# Reshaping a minibinder for a Nitrososphaera viennensis cyclase

The target is a class-3/4 adenylyl/guanylyl cyclase from Nitrososphaera viennensis: MAISRSNAFLRKHDSQQLPLYVMFVDIVGSTKLSSELSPDLLSKLVTIYLQEVAYVIEHYGGYVLKYVGDAVLGYFPPEEKKNREEEEDGIDGNAASANNIVNCARSVVQVVKDGMNPVLEQESLPRISVKATADYGNNTIVRYGSDRRRSHIDIISLTMNLTAKMQNLTRPNHITIGNEFHSRLGPEMQANFSEVSIGRTKWKYHSLGASRPYKIFEDKYRS

The starting design is a 63-residue minibinder: MSAKEELKELKKEFKNSKLRHLSGAVFLFYAYIFSEDKSEEEKEKLFEKALKIYKKLYKKYGK

Predicted structure:
Amino acid sequence: MAISRSNAFLRKHDSQQLPLYVMFVDIVGSTKLSSELSPDLLSKLVTIYLQEVAYVIEHYGGYVLKYVGDAVLGYFPPEEKKNREEEEDGIDGNAASANNIVNCARSVVQVVKDGMNPVLEQESLPRISVKATADYGNNTIVRYGSDRRRSHIDIISLTMNLTAKMQNLTRPNHITIGNEFHSRLGPEMQANFSEVSIGRTKWKYHSLGASRPYKIFEDKYRS
Amino acid sequence: MSAKEELKELKKEFKNSKLRHLSGAVFLFYAYIFSEDKSEEEKEKLFEKALKIYKKLYKKYGK
């Protein structure tokens, strides 16, 4: 099970702090689905959705931390710095990690748009959409249980909280990333994103000591 | 060849491609969700529906 892989990975780490990329994937229109589908069909549809999203995350080297309703919370450990000669092609290990995660989010959106929705449309069922948000930062590993090998493991962080809140500013079938994530992208991938212009009442977070709200960016690439 | 068998063969051709991510849900819906408690004749028609979508995905992304 995907959560078992996350637990195994986190249990092996000795530090309480771990820098991670984090990703939230949330379904749009789940209330409408709940009102229009039988409980049995709804359960099966959501199960397929969660399984396919988890599969994509794991295919791109991520871990599924947990499910929150129909949201999938995942994380990606950053790649270690590569050998110096490999940096001569203009991409270091951190940029390769951030770029890879954008491709993961794009694949998640595409699975819903081109994989699931054609089935739903063919069967005259409601279409769905998905929002992906991601950011980067330090995360605190929380362990609870009888000993380290058997403990339940979670992650808490400002990074996770911000990534969840970015969902409210993300359009259906779009990807939004925070500034810390954006700054780690390779230059070509950065160019695919545009800063989101937000009214002050919608997004009020800003870094400690900063006079401006924390920047978030939307993927403008269309595949 | 039955639609079910043709679908399984096309699924193999999608291996290790972005098409594998796109096609996985199609198979699960028609082979397991919509086919539950259906006759074999009804199941074959469901696999024909799945095959129709697979062929569109292959045409769009198969290269």
């Amino acid at each position: 099970m995907a959560i078992s892989r996350s637990n195994a990975f986190l249990r092996k780490h000795d530090s309480q702090q771990l820098p991670l990329y984090v990703m939230f994937v949330d379904i749009v229109g789940s209330t409408k689905l709940s009102s229009e589908l039988s409980p049995d069909l709804l359960s099966k549809l959501v199960t397929i959705y969660l399984q396919e999203v988890a599969y994509v995350i794991e295919h791109y080297g991520g871990y599924v931390l947990k499910y929150v309703g129909d949201a999938v919370l995942g994380y990606f450990p950053p790649e270690e710095k590569k050998n110096r000669e490999e940096e001569e092609d203009g991409i270091d290990g951190n940029a390769a990690s951030a770029n890879n995660i954008v491709n993961c989010a794009r694949s998640v959106v595409q699975v819903v748009k081109d994989g699931m929705n054609p089935v739903l449309e063919q069967e005259s069922l409601p279409r769905i959409s998905v929002k992906a948000t991601a950011d980067y930062g330090n995360n605190t590993i929380v362990r609870y249980g009888s000993d380290r090998r058997r403990s339940h493991i979670d992650i808490i962080s400002l990074t996770m909280n911000l990534t969840a809140k970015m969902q409210n500013l993300t359009r259906p079938n779009h990807i939004t990333i925070g500034n810390e994530f954006h700054s780690r992208l390779g230059p070509e991938m950065q160019a695919n994103f545009s800063e989101v212009s937000i009214g002050r009442t919608k997004w009020k977070y800003h870094s400690l000591g900063a006079s401006r709200p924390y920047k978030i960016f939307e993927d403008k690439y269309r595949s | 060849m039955s639609a079910k068998e043709e679908l399984k063969e096309l699924k193999k051709e999608f291996k290790n491609s972005k098409l594998r991510h796109l096609s996985g849900a199609v198979f699960l819906f028609y082979a397991y969700i919509f086919s539950e408690d259906k006759s074999e004749e009804e199941k074959e028609k469901l696999f024909e529906k799945a095959l129709k979508i697979y062929k569109k995905l292959y045409k769009k992304y198969g290269k």

The site is largely helical. Target residues L45, I48, V111, M116 and V119 offer a hydrophobic surface, accompanied by charged K44, E52, D114 and E123. The binder lays helix 2 against it, while helix 3 meets the target between D114 and E123.

Nothing here is measured in an assay; structures and effects on binding are all model predictions. Each variant adds binder mutations to the running best and is compared with it.

## The hydrophobic contacts of helices 2 and 3

The first variant combines L22V and I33V. Binder L22 rests against target Q110 and V111, and I33 against target K44 and I48. The variant is predicted to bind better and becomes the running best. The valines keep their contacts with target Q110 and K44, respectively. Smaller side chains may help the helix settle, but no new contact explains the gain.

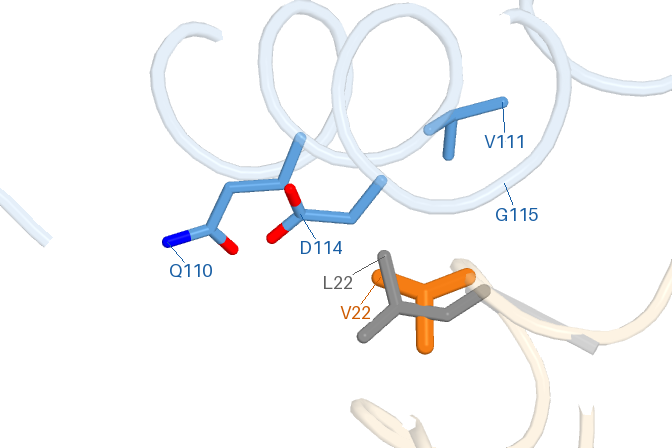
L22V, with the old side chain gray, the new one orange, and target Q110, V111, D114 and G115 blue. Throughout, dashed lines are the polar contacts of just the one model drawn; the discussion ignores those that don't recur across predictions.

On helix 3, I53Y replaces an isoleucine lying against target P118, V119 and Q122, while L57H replaces a leucine touching target D114. The pair is classified as sharply reducing predicted affinity and is dropped. The model cannot place this binder reliably, so crowding by the two rings is only a guess.

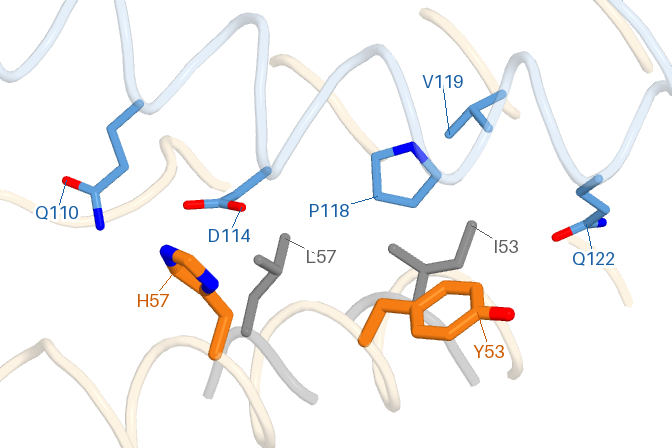
I53Y and L57H with target Q110, D114, P118, V119 and Q122.

F29Y and Y30F move a hydroxyl between neighboring rings. Binder F29 contacts target L45, I48, M116 and V119; Y30 hydrogen-bonds to target Q122 and E123. According to the model, the pair greatly decreases binding, and it is discarded. No dependable pose emerges. Burying a hydroxyl among hydrophobic residues could be costly, as could removing one that has polar partners.

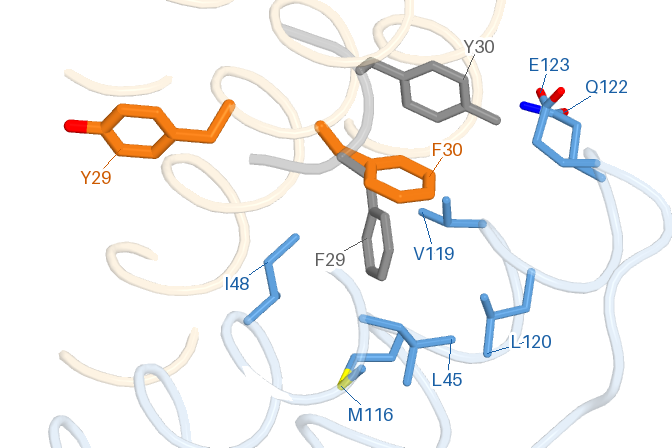
F29Y and Y30F laid onto the earlier design's pose, with target L45, I48, M116, V119, Q122 and E123.

F29L alone changes the ring facing that same hydrophobic patch. Predicted binding comes out stronger than for the running best, and the mutation is kept. Leucine reaches the same target residues, although binder K60 loses a salt bridge to target D114. The patch probably accommodates a branched aliphatic side chain more comfortably than a ring.

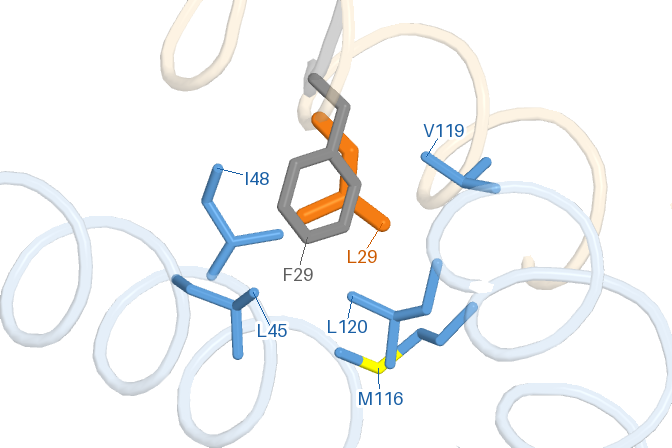
F29L with target L45, I48, M116, V119 and L120.

## The ends of helix 2 and the adjoining loops

Next come R20D, V22Y and E36D. In the running best, binder R20 grazes target H59, and V22 meets target Q110, V111 and D114. Binder E36 forms a salt bridge with target K44, touches target L41 and lies near the like-charged target D40. These mutations leave a weaker predicted binder and are dropped. D20 hydrogen-bonds to target Y55 and D36 keeps the bridge, but Y22 loses target D114 and D36 loses target L41. With contacts also gained elsewhere, the cause is unclear.

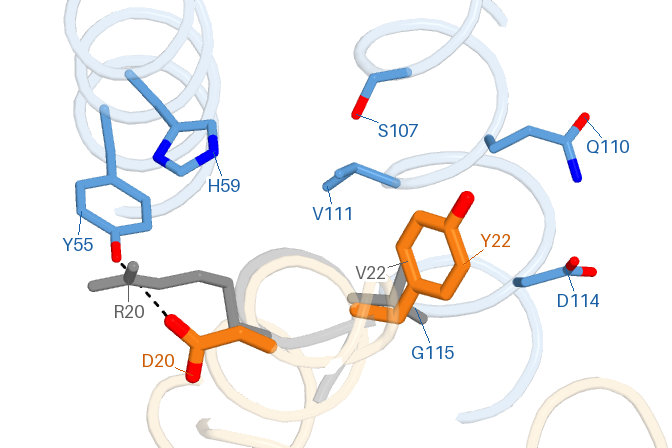
V22Y and R20D with target Y55, H59, Q110, V111 and D114.

E36P removes the loop charge that pairs with target K44. The variant is modelled to be about as good a binder as the running best, which stays. Proline only brushes that lysine. The bridge seems to be worth little, perhaps because repulsion from target D40 offsets it.

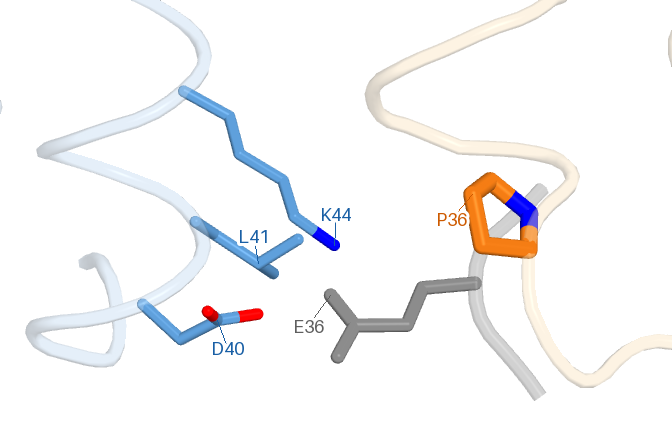
E36P with target D40, L41 and K44.

L19A, V33L and E36F alter the same glutamate, a leucine skimming target Q110, and a valine touching target L41 and K44. The variant is predicted to bind about as well and is not adopted. L33 additionally reaches target L45, while A19 and F36 make no lasting contact. Both loop positions appear tolerant, though gains and losses could cancel.

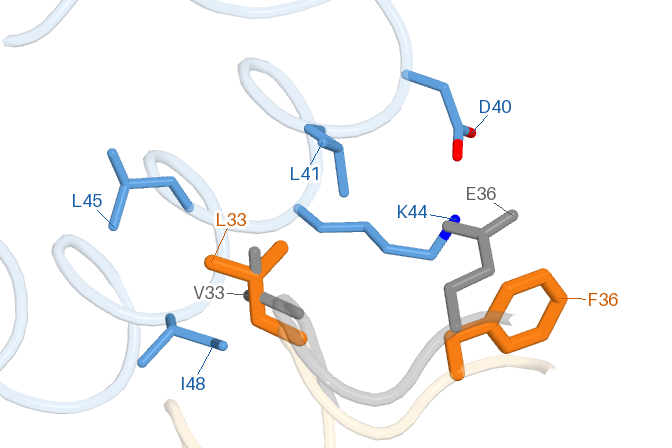
V33L and E36F with target D40, L41, K44, L45 and I48.

## The middle of helix 2 and its surroundings

G24S, A25I and L28N arrive together. Binder G24 has no stable partner, A25 only grazes target E52, V111 and M116, and L28 leans on target I48. The prediction classifies the trio as affinity-enhancing, making it the running best. S24 hydrogen-bonds to target E52, I25 fits against target E52, V111, G115 and M116, and N28 makes only glancing contact. Isoleucine plausibly fills space beside target G115, which has no side chain, but no single mutation can be credited.

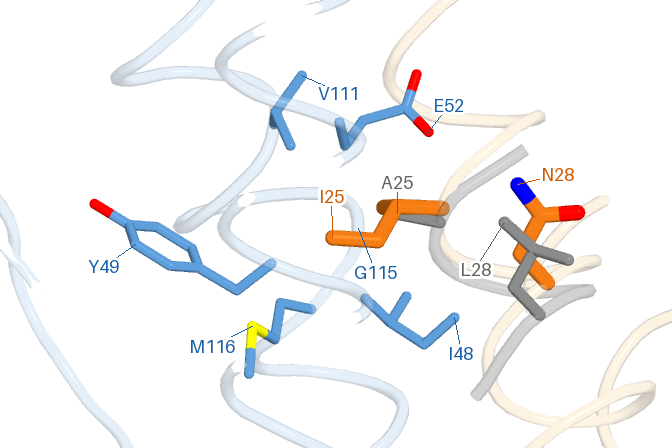
A25I and L28N with target I48, Y49, E52, V111, G115 and M116.

K8E, A31Y and E48K change one residue in each binder helix, none in regular contact with the target. According to the model, they leave binding essentially unaffected, and they are not kept. The new side chains also find no target partner, which probably explains the result.

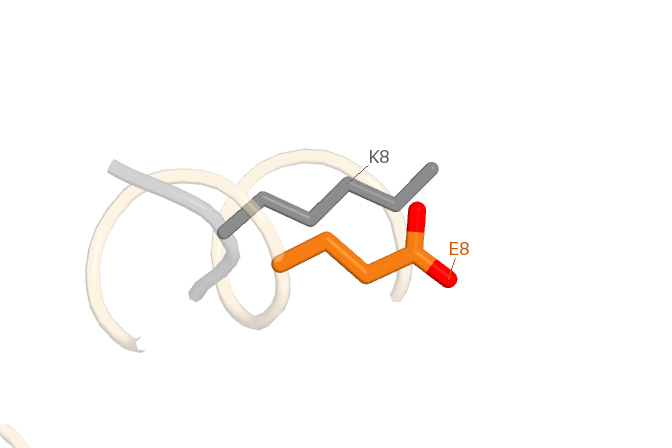
K8E, with no target residue close enough to draw.

L19Q, R20P and S24Y replace, respectively, a light touch on target Q110, packing against target H59 and the hydrogen bond to target E52. Computed binding comes out weaker, so the running best stands. Q19 gains hydrogen bonds to target S107 and Q110, but P20 loses contact and Y24 merely brushes target E52. Those losses, or the constraints of proline and a bulky ring, may outweigh the new bonds.

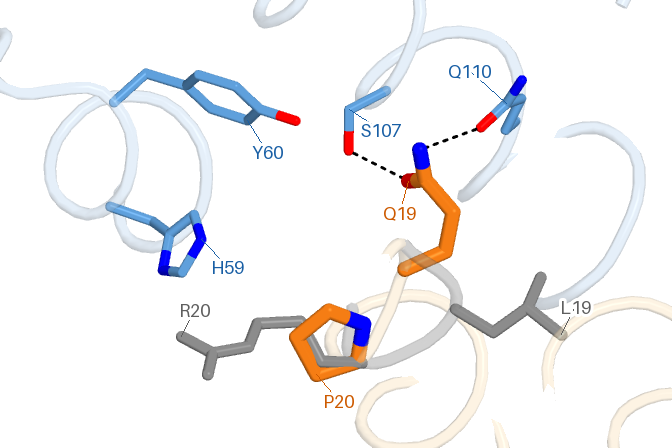
L19Q and R20P with target H59, Y60, S107 and Q110.

S24E changes the serine bonded to target E52, and F34M a ring contacting target L45, V119, E123 and L125. They leave a roughly equal predicted binder and are not carried forward. The hydrogen bond disappears, and M34 retains only target E123. The contacts do not explain this tolerance, but they suggest that neither bond nor ring is essential.

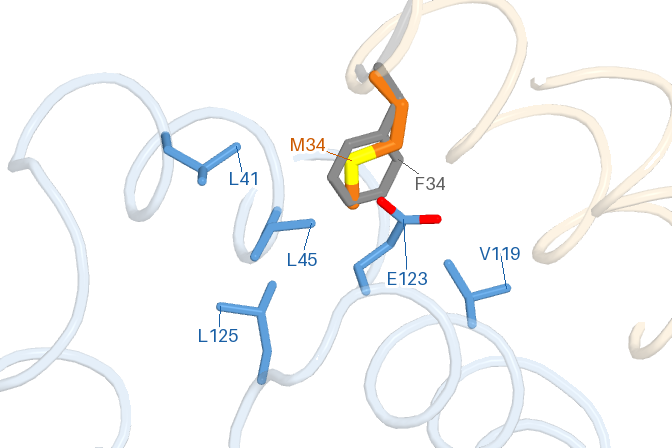
F34M with target L41, L45, V119, E123 and L125.

I25R replaces the isoleucine against target E52, V111, G115 and M116, and I53L the one against target P118, V119 and Q122. The variant is modelled as a far worse binder than the running best and is discarded. L53 keeps the same partners, while R25 extends to hydrogen-bond with the backbone of target I48. Binder S24, L29 and F34 lose their contacts with target E52, I48 and L45, respectively. A long, charged side chain in a mostly hydrophobic space is the likelier cause, although I53L may contribute.

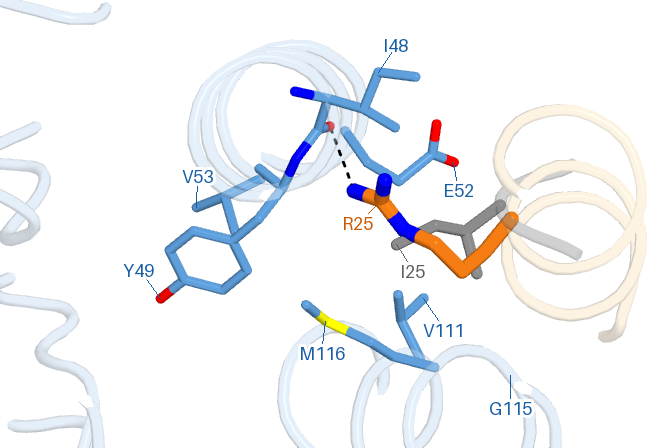
I25R with target I48, E52, V111, G115 and M116.

## The periphery and the start of helix 2

K8E and G62L alter helix 1 and the binder's tail, where neither original residue engages the target. The variant is expected to bind about as well, and the running best is unchanged. Neither replacement makes steady contact, consistent with both lying outside the interface.

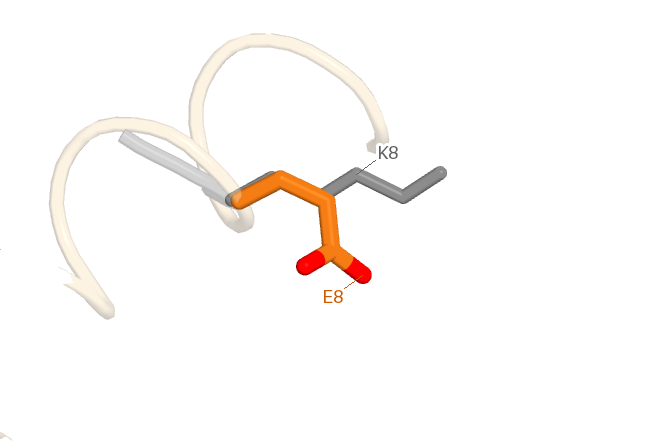
K8E, with no target residue within drawing range.

V22L, S24A and I25A change the valine beside target Q110, V111 and D114, the serine bonded to target E52, and the isoleucine over target G115. The set is classified as reducing predicted affinity and is dropped. L22 keeps its partners, but A24 cannot make the side-chain hydrogen bond and A25 no longer reaches target V111 or M116. Binder N28 now bonds to target E52, apparently without making up for the lost packing.

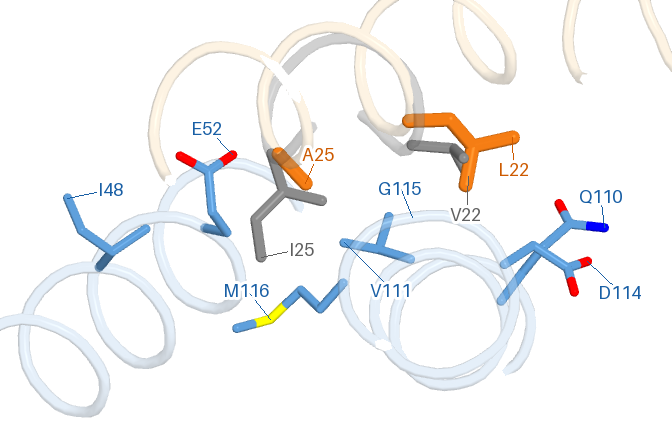
I25A and V22L with target E52, Q110, V111, D114, G115 and M116.

D37G removes a binder loop side chain with no consistent target partner. According to the model, binding is essentially unaffected, and the mutation is not kept. Glycine makes no steady contact either, so the position probably contributes little.

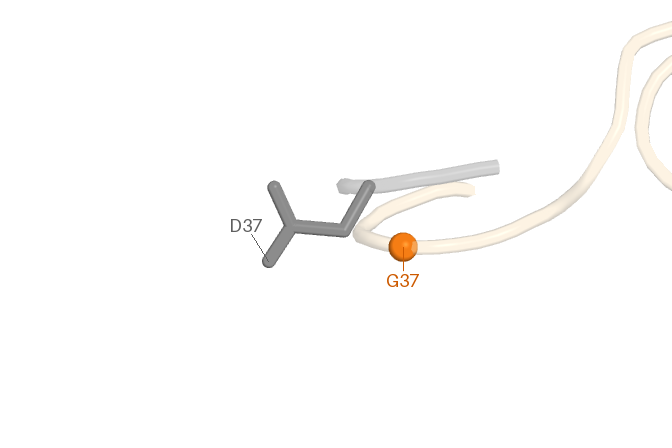
D37G, with no target residue near enough to show.

## The whole interface

The overall best carries L22V, G24S, A25I, L28N, F29L and I33V, and is predicted to bind far better than the start, with a confidently modelled interface.

Its sequence is: MSAKEELKELKKEFKNSKLRHVSSIVFNLYAYVFSEDKSEEEKEKLFEKALKIYKKLYKKYGK

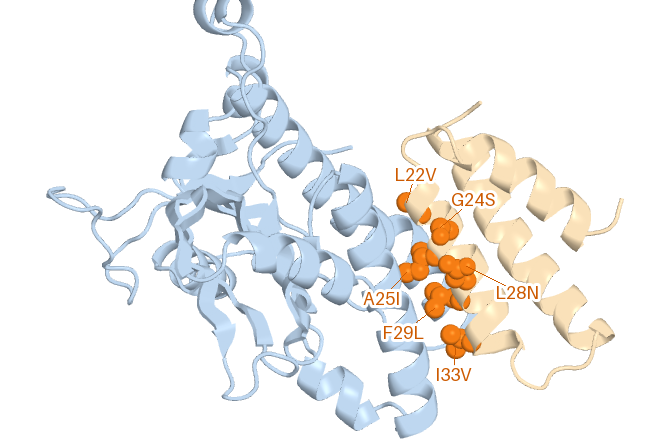
The final complex, with the target pale blue, the binder pale orange, and side chains that differ from the start as orange spheres.

The predictions favor aliphatic side chains at the center of binder helix 2: leucine at 29 against target I48, M116 and V119, and isoleucine at 25 against target V111, G115 and M116. Only F29L shows its benefit in isolation. Valines at 22 and 33 are favored as a pair, though leucine at 33 appears tolerated.

Around this core, the favored design pairs binder H21 and S24 with target E52, binder Y30 and K49 with target Q122 and E123, and binder Y61 with target D114. Binder R20 lies against target H59, and I53 against target P118 and V119. None of these positions is probed alone. Binder positions 8, 31, 36, 37, 48 and 62 accept the substitutions tried with little predicted effect.

The predictions, though drawn from combined mutations, argue against arginine or alanine at 25, tyrosine at 22, 24 or 53, aspartate or proline at 20, and moving the hydroxyl from 30 to 29. On this target, they favor a well-fitted hydrophobic core over extra polar contacts at the edges.